# Designing a minibinder for a PhnB-like protein

The target is a bacterial PhnB-like domain-containing protein.

Target sequence: MQLVAYLLFDGNAEEAFDFYARCLGGKVTRLSRFGEAPPEMPMPPEMRDKVMHIRLEVGDAVLMASDAMSSMGPYEPIKSCSVAIQLDAPAEAERIFHALAEGGTVQMPIGETFWSARFGMLVDRYGVPWMVNCPPAQ

Starting binder sequence: GKEEMIEKIERVIYELLKYAGKPMSLEEVRERFKDYLEKMEDDELMFYFYFAYMELKKEMKKAEEANQ

Modelled complex:
């Protein structure tokens, strides 16, 4: 069993996932657009170039997304939710944090805490909240 | 499995096309969409089912409003 977050973006899922691939050292392994469907599939013309499904793989970890459809109502930013990155290399945790934070907002600067070798919180330029955590060695 | 999911998506597309005013028989839907859907991976099919279902609901609401 795997738990995987499925994110919705406001038309920029491809740009976001290309960015995450660079930041995390991962790869986009699947990308399809709504307009790849047979011509008989009805859809608004503006949907044709939007991402129907995109998958990012980082080692064994997976993240998935689509661009939001108008049938889902007005787009709402991600709220009260974060994607947590757990790793055991403090230097890599710092690199990833600063890479994701570029063009975004730092909520808690990455650094040592009572419970963690490195911990930081940010919202990236696409509105996705992240936590980066390098727990203490056991 | 995957075959069952594809069959469900095809039925949703059939109903969607009917409500959208472009009816197509279920056999024609299978002929037009089978290769497209079979190339999808399981996680992709999962979302396409959701997408097709939401578009169907949208067209059904339009039809209900037009009849009022």
């Amino acid at each position: 069993m795997q738990l995987v977050a499925y994110l919705l973006f406001d038309g920029n899922a491809e740009e976001a996932f290309d960015f995450y691939a660079r930041c995390l050292g991962g790869k986009v392994t699947r990308l399809s657009r709504f307009g790849e469907a047979p011509p008989e599939m009805p859809m608004p013309p503006e949907m044709r170039d939007k991402v129907m499904h995109i998958r990012l793989e980082v080692g064994d970890a997976v993240l998935m997304a689509s661009d939001a459809m108008s049938s889902m109502g007005p787009y709402e930013p991600i709220k009260s939710c974060s994607v947590a990155i757990q790793l055991d290399a403090p230097a890599e945790a710092e690199r990833i944090f600063h890479a994701l934070a570029e063009g975004g907002t730092v909520q808690m600067p990455i650094g040592e805490t009572f419970w963690s070798a490195r911990f930081g919180m940010l919202v990236d330029r696409y509105g996705v909240p992240w936590m980066v955590n390098c727990p203490p060695a056991q | 499995g995957k075959e069952e999911m594809i069959e469900k998506i095809e039925r949703v597309i059939y109903e969607l096309l009917k409500y959208a005013g472009k009816p197509m028989s279920l056999e024609e839907v299978r002929e037009r969409f089978k290769d497209y859907l079979e190339k999808m991976e399981d996680d992709e099919l999962m979302f396409y089912f959701y997408f097709a279902y939401m578009e169907l609901k949208k067209e059904m609401k339009k039809a209900e409003e037009a009849n009022q």

All structures and outcomes here are computed predictions, and none was measured in an experiment.

## Round 1

What does F47R, in the binder's third helix, do to the starting design?

Result: The substitution is predicted to be advantageous. Phenylalanine lies against target Y6, F34, M52 and S66. Arginine gives up F34 but keeps Y6 and M52 and hydrogen-bonds to S66, suggesting that this site suits a long side chain with a polar tip. This design becomes the template, the best so far, on which further substitutions are made.

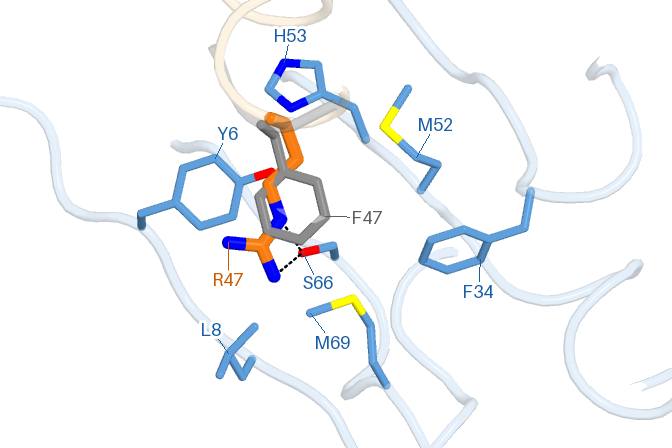
F47R beside target Y6, F34, M52 and S66, with the old side chain gray, the new one orange and target residues blue. The close-ups each come from a single predicted structure, whose polar contacts are dashed; the text counts only contacts that most of the models share.

## Round 2

What happens with E41Y, in the binder loop before helix 3, plus D43I and E44W in that helix?

Result: The combination is predicted to be severely damaging. In the template, binder E41 and D43 form salt bridges with target R55, and binder E44 with target R30. The variant cannot be placed reliably, so its contacts are unknown, but losing the charges that complement those arginines is a likely cause.

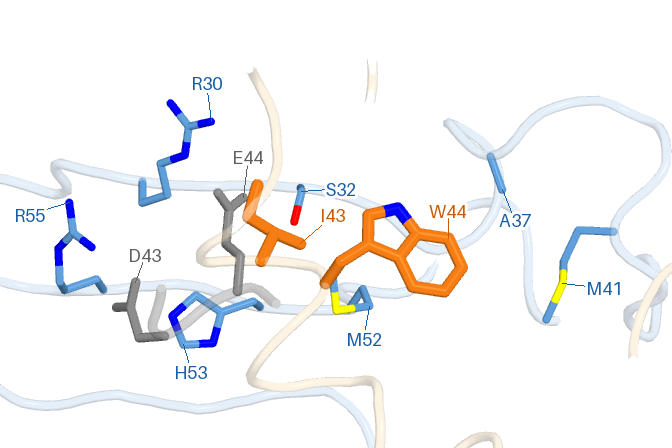
E44W and D43I, overlaid on the template's pose, near target R30, H53 and R55.

## Round 3

How does the binder respond to E41D, R47Q and K58L?

Result: These are predicted to be tolerated, with no real change, and the template stays. Binder D41 pairs with target R30 instead of R55, and binder L58 rests against target S71. Glutamine preserves arginine's hydrogen bond to target S66, so that bond may matter more than the charge.

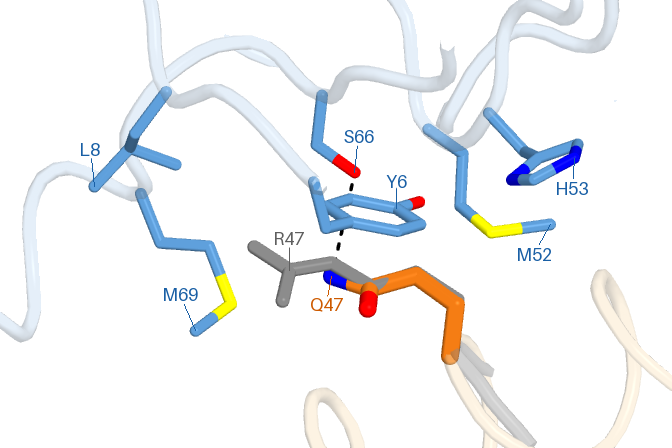
R47Q with target Y6, M52 and S66.

## Round 4

What comes of M54A, E55M, K58L and E59Y, all further along binder helix 3?

Result: The set is predicted to be advantageous and enters the template. Binder position 55 trades a hydrogen bond to target S71 for contact with target M41, M43, P44 and M47. Binder L58 reaches target P44, while the new tyrosine meets target P42 and hydrogen-bonds to the M43 backbone. Alanine retains the contacts with target M69 and M72. Covering the nonpolar methionine and proline loop probably helps, though no substitution can be credited alone.

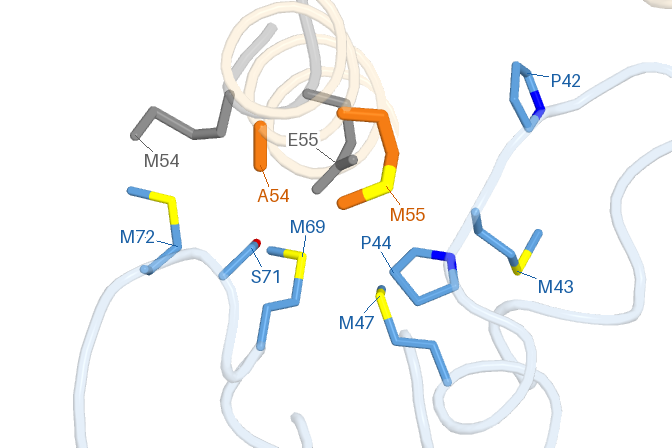
E55M and M54A among target M43, P44, M47, M69 and S71.

## Round 5

How do R32K in binder helix 2 and D43G and F51M in helix 3 fare?

Result: Together they are predicted to be damaging. Lysine keeps the salt bridge to target E40, but glycine loses aspartate's bonds to target H53 and R55. Binder M51 gives up target F34 and M47 while gaining M69, and helix 1 loses contacts with target M41 and P42. Any of these losses could contribute.

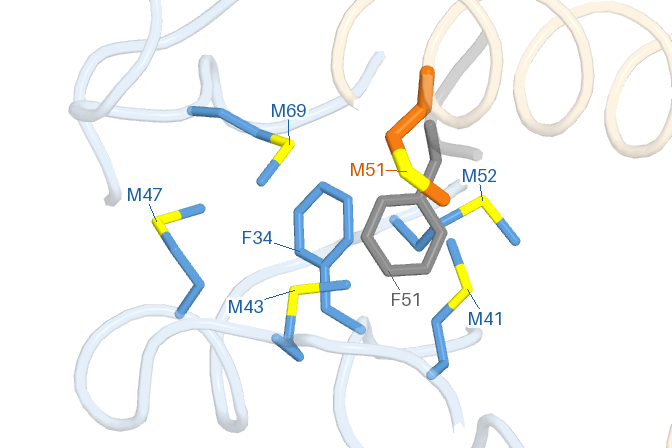
F51M near target F34, M41, M43, M47 and M69.

## Round 6

What if the binder takes M5L and D35E in its first two helices, with the reversions R47F and L58K?

Result: This is predicted to be highly damaging. Binder positions 5 and 35 make no lasting target contact in either form. Phenylalanine touches target F34 and M72 but cannot hydrogen-bond to S66, and lysine loses target P44. In line with round 1, nonpolar contact seems a poor replacement for the polar bond from binder position 47.

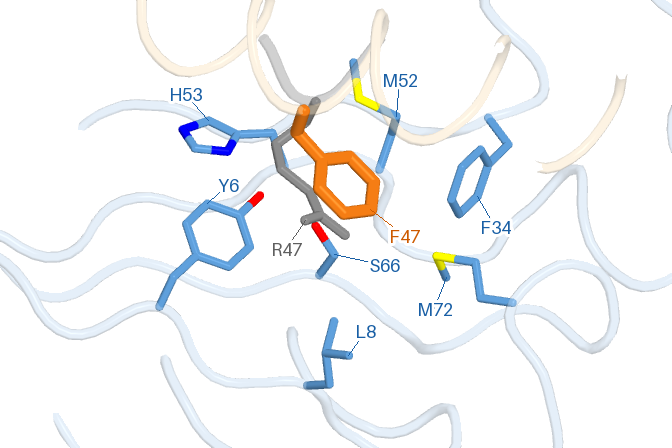
R47F beside target Y6, F34, S66 and M72.

## Round 7

Where do E41Q, D43H and F51V leave the binder?

Result: The trio is predicted to be damaging. Both salt bridges to target R55 disappear, along with the hydrogen bond to target H53. Valine touches target F34 and M69 but appears too short to reach M41, M43 and M47 as phenylalanine does. Charge pairing and nonpolar coverage fall together, so their effects cannot be separated.

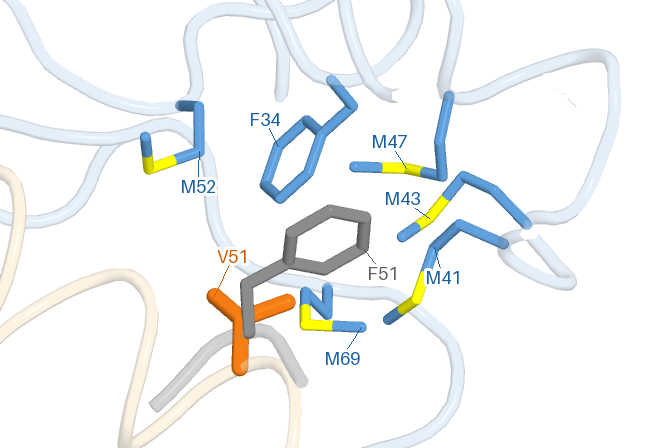
F51V with target F34, M41, M43 and M47.

## Round 8

What is the effect of E41D alongside Y48F and F49H in binder helix 3?

Result: The prediction is advantageous, and all three are carried forward. The shorter acid switches its salt bridge from target R55 to R30. Binder F48 keeps target M52 and exchanges A37 for M41, while binder position 49 stays off the interface. A ring without a hydroxyl may sit better between methionines, but that change is not tested alone.

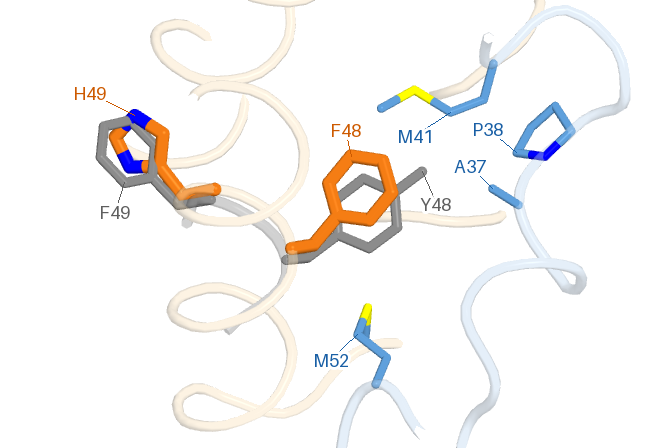
Y48F and F49H, shown with target A37, M41 and M52.

## Round 9

How does L17I in binder helix 1 work out with D41K, D43G and Y59M?

Result: This variant is predicted to be strongly damaging. Isoleucine keeps target P42 and adds E40, but the other three positions lose their hold on the target. Gone are the salt bridges to target R30 and R55 and the tyrosine's contact with target P42. Lysine may also be repelled by the arginines.

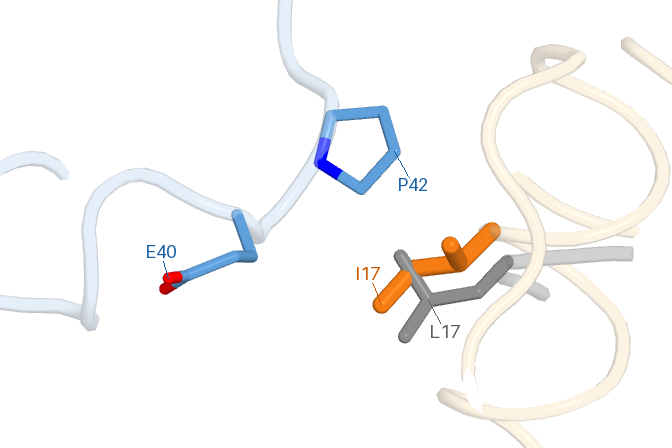
L17I beside target E40 and P42.

## Round 10

What follows from D41K, D43T, E44H and F48M, around the start of binder helix 3?

Result: A very damaging effect is predicted. All four new residues touch the target, with methionine keeping phenylalanine's partners, target M41 and M52. However, the salt bridges to target R30 and R55 and the hydrogen bond to S32 vanish. Contact alone apparently cannot replace acidic side chains at this basic patch.

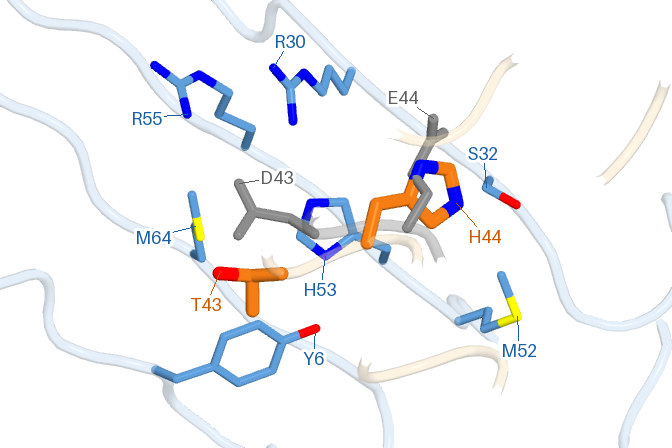
E44H and D43T near target R30, S32, H53 and R55.

## Round 11

What do I13V in helix 1, S25T in a loop and Y50L in helix 3 do for the binder?

Result: They are predicted to be tolerated, without a gain, so the template is unchanged. Binder positions 13 and 25 have no stable target partners before or after. Tyrosine covers target M69 and M72, whereas leucine only grazes M69, which suggests that this ring is dispensable.

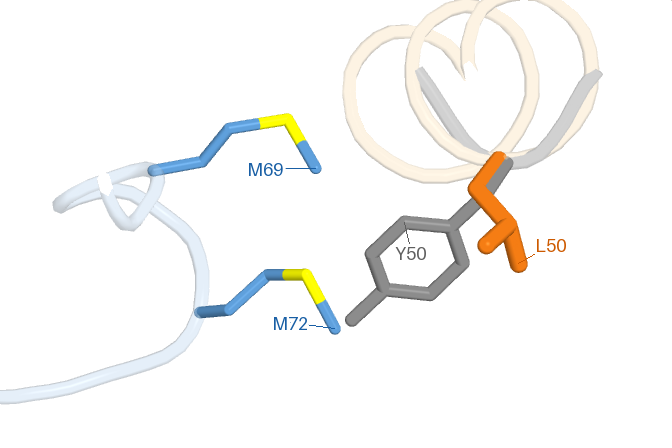
Y50L with target M69 and M72.

## Round 12

How about R11E and E27D in the binder's first two helices, with M40L in the loop before helix 3?

Result: These are predicted to be neutral and are not kept. Neither helix position engages the target in either form. Binder position 40 merely swaps a glancing contact with target M52 for one with R30, consistent with so little change.

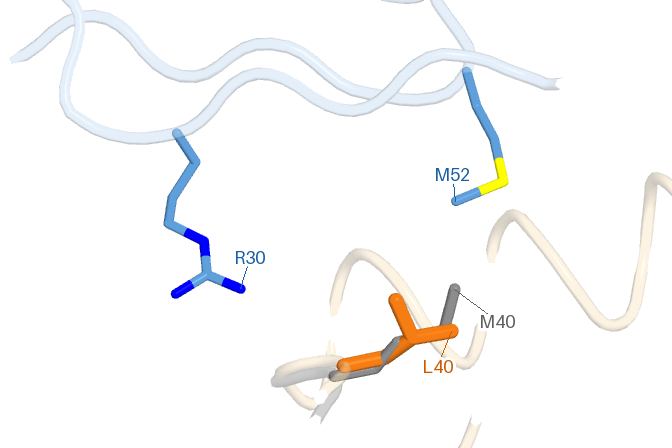
M40L near target R30 and M52.

## Round 13

What happens when M40L is joined by E10L and L16A in binder helix 1?

Result: This combination is predicted to be advantageous and becomes the template. Neither new leucine holds a target contact, and alanine only brushes target P42, where binder L16 lay against both M41 and P42. These direct contacts do not explain the gain. The smaller residue may let others settle, since binder I13, D43 and F48 gain contact with target M41, H53 and A37, respectively.

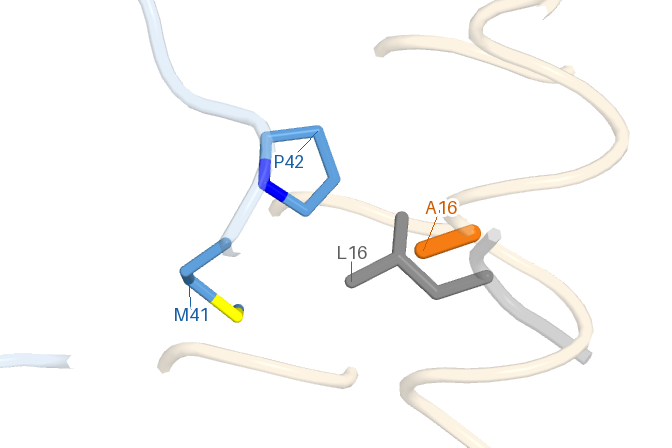
L16A beside target M41 and P42.

## Round 14

How does the binder take R32W, D41V and Y59I?

Result: The substitutions are predicted to be severely damaging. Tryptophan still touches target E40 and valine target R30, but neither can form the earlier salt bridge. Isoleucine keeps target P42 and loses M43. Elsewhere, binder R47 loses a hydrogen bond to target Y6. The missing charge pairs plausibly account for part of the decline.

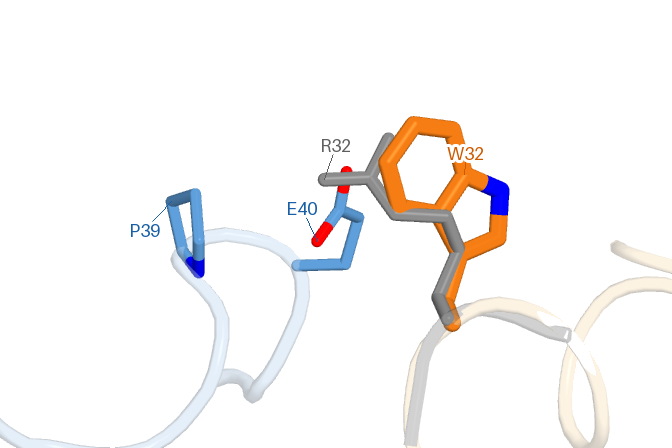
R32W with target P39 and E40.

## Round 15

What results from A20I, Y36I, M55Y and Y59M, spread over all three binder helices?

Result: The predicted effect is highly damaging. Binder I20 keeps target P42, but binder I36 retains only P38 of the target's E36, A37 and P38. Binder Y55 misses target M41 and M47, and binder M59 has no lasting partner. Thinner coverage of the target's loop and its flanks is the likely cost.

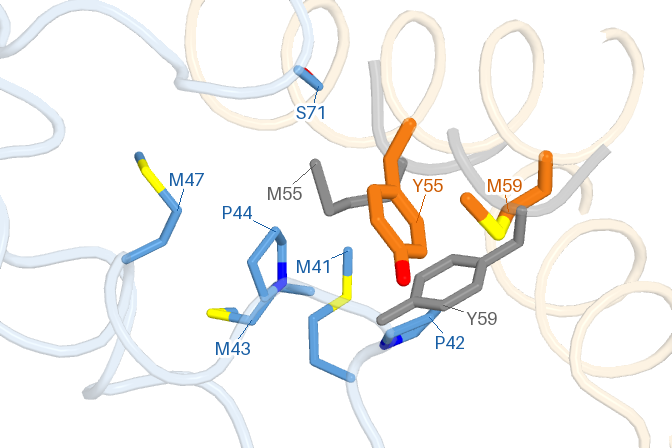
M55Y and Y59M along target M41, P42, M43, P44 and M47.

## Round 16

What if the binder carries L17N, Y36R, D43W and Y50D?

Result: The set is predicted to be damaging. Asparagine adds a hydrogen bond to the target E40 backbone, and arginine forms a salt bridge with target E36 but loses A37. Tryptophan adds target Y6 while removing an acid near the basic patch, and binder D50 hardly reaches target M69 and leaves M72. The new polar bonds apparently fail to offset the other changes.

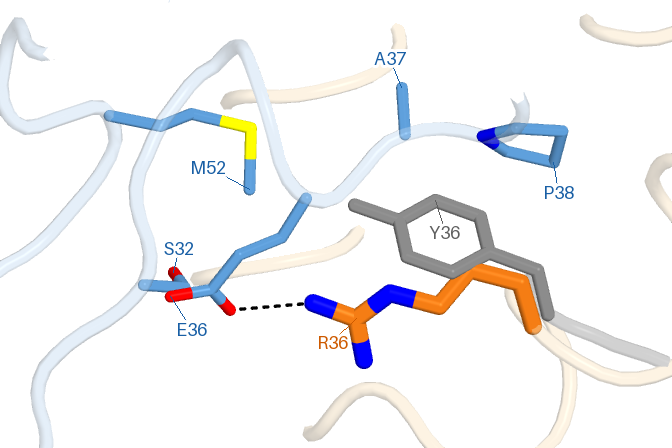
Y36R near target E36, A37 and P38.

## Round 17

How do A16V, Y50L and the reversion M55E affect the binder?

Result: They are predicted to be damaging, and the template stands. Valine meets target P42, and leucine keeps only target M69. Glutamate regains the hydrogen bond to target S71 and keeps M41, but abandons P42, M43, P44 and M47. Since Y50L is tolerated in round 11, M55E is the likeliest cause, although A16V may contribute.

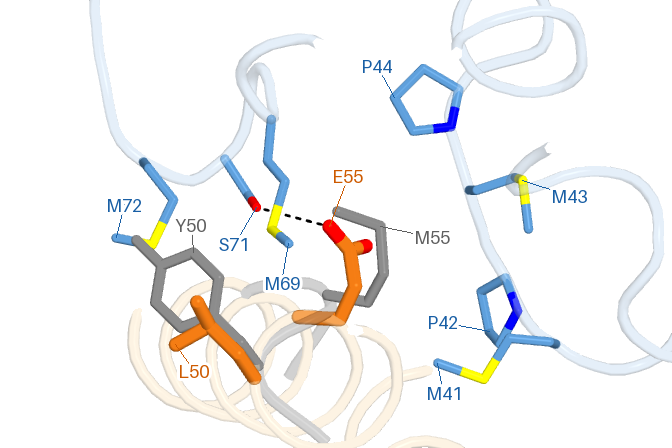
M55E and Y50L with target M41, P44, M69, S71 and M72.

## The final design

The best design comes from round 13 and is predicted to be far better than the start. It carries E10L, L16A, M40L, E41D, F47R, Y48F, F49H, M54A, E55M, K58L and E59Y.

Final binder sequence: GKEEMIEKILRVIYEALKYAGKPMSLEEVRERFKDYLEKLDDDELMRFHYFAYAMLKLYMKKAEEANQ

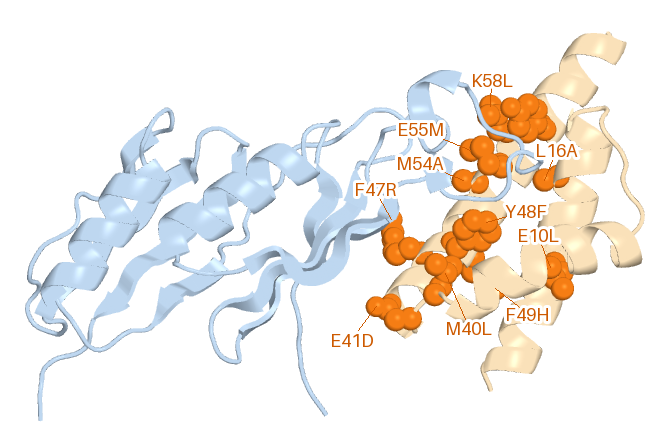
The final complex, with the target pale blue, the binder pale orange and side chains that differ from the start as orange spheres.

## What does this target want from a binder?

The predictions favor broad nonpolar coverage of the target's methionines and prolines from M41 to M47. Binder F48, F51, M55, L58 and Y59 supply it with rings and flexible hydrophobic chains, helped by I13, L17 and A20. Binder F33 and Y36 extend the coverage around target P38. Binder Y50 and A54 meet target M69 and M72, though leucine is tolerated in place of that tyrosine.

They also favor specific polar partners. Binder position 47 does best with a side chain that hydrogen-bonds to target S66, such as arginine or, apparently, glutamine. Acids are preferred at binder positions 41, 43 and 44, facing target R30, S32, H53 and R55, as is a positive charge at binder position 32, opposite target E40.

The predictions disfavor removing those acids, restoring binder F47 or E55, and replacing the rings at binder positions 36, 51 and 59. Only F47R is tested alone, so the other preferences are inferred from substitutions made in groups.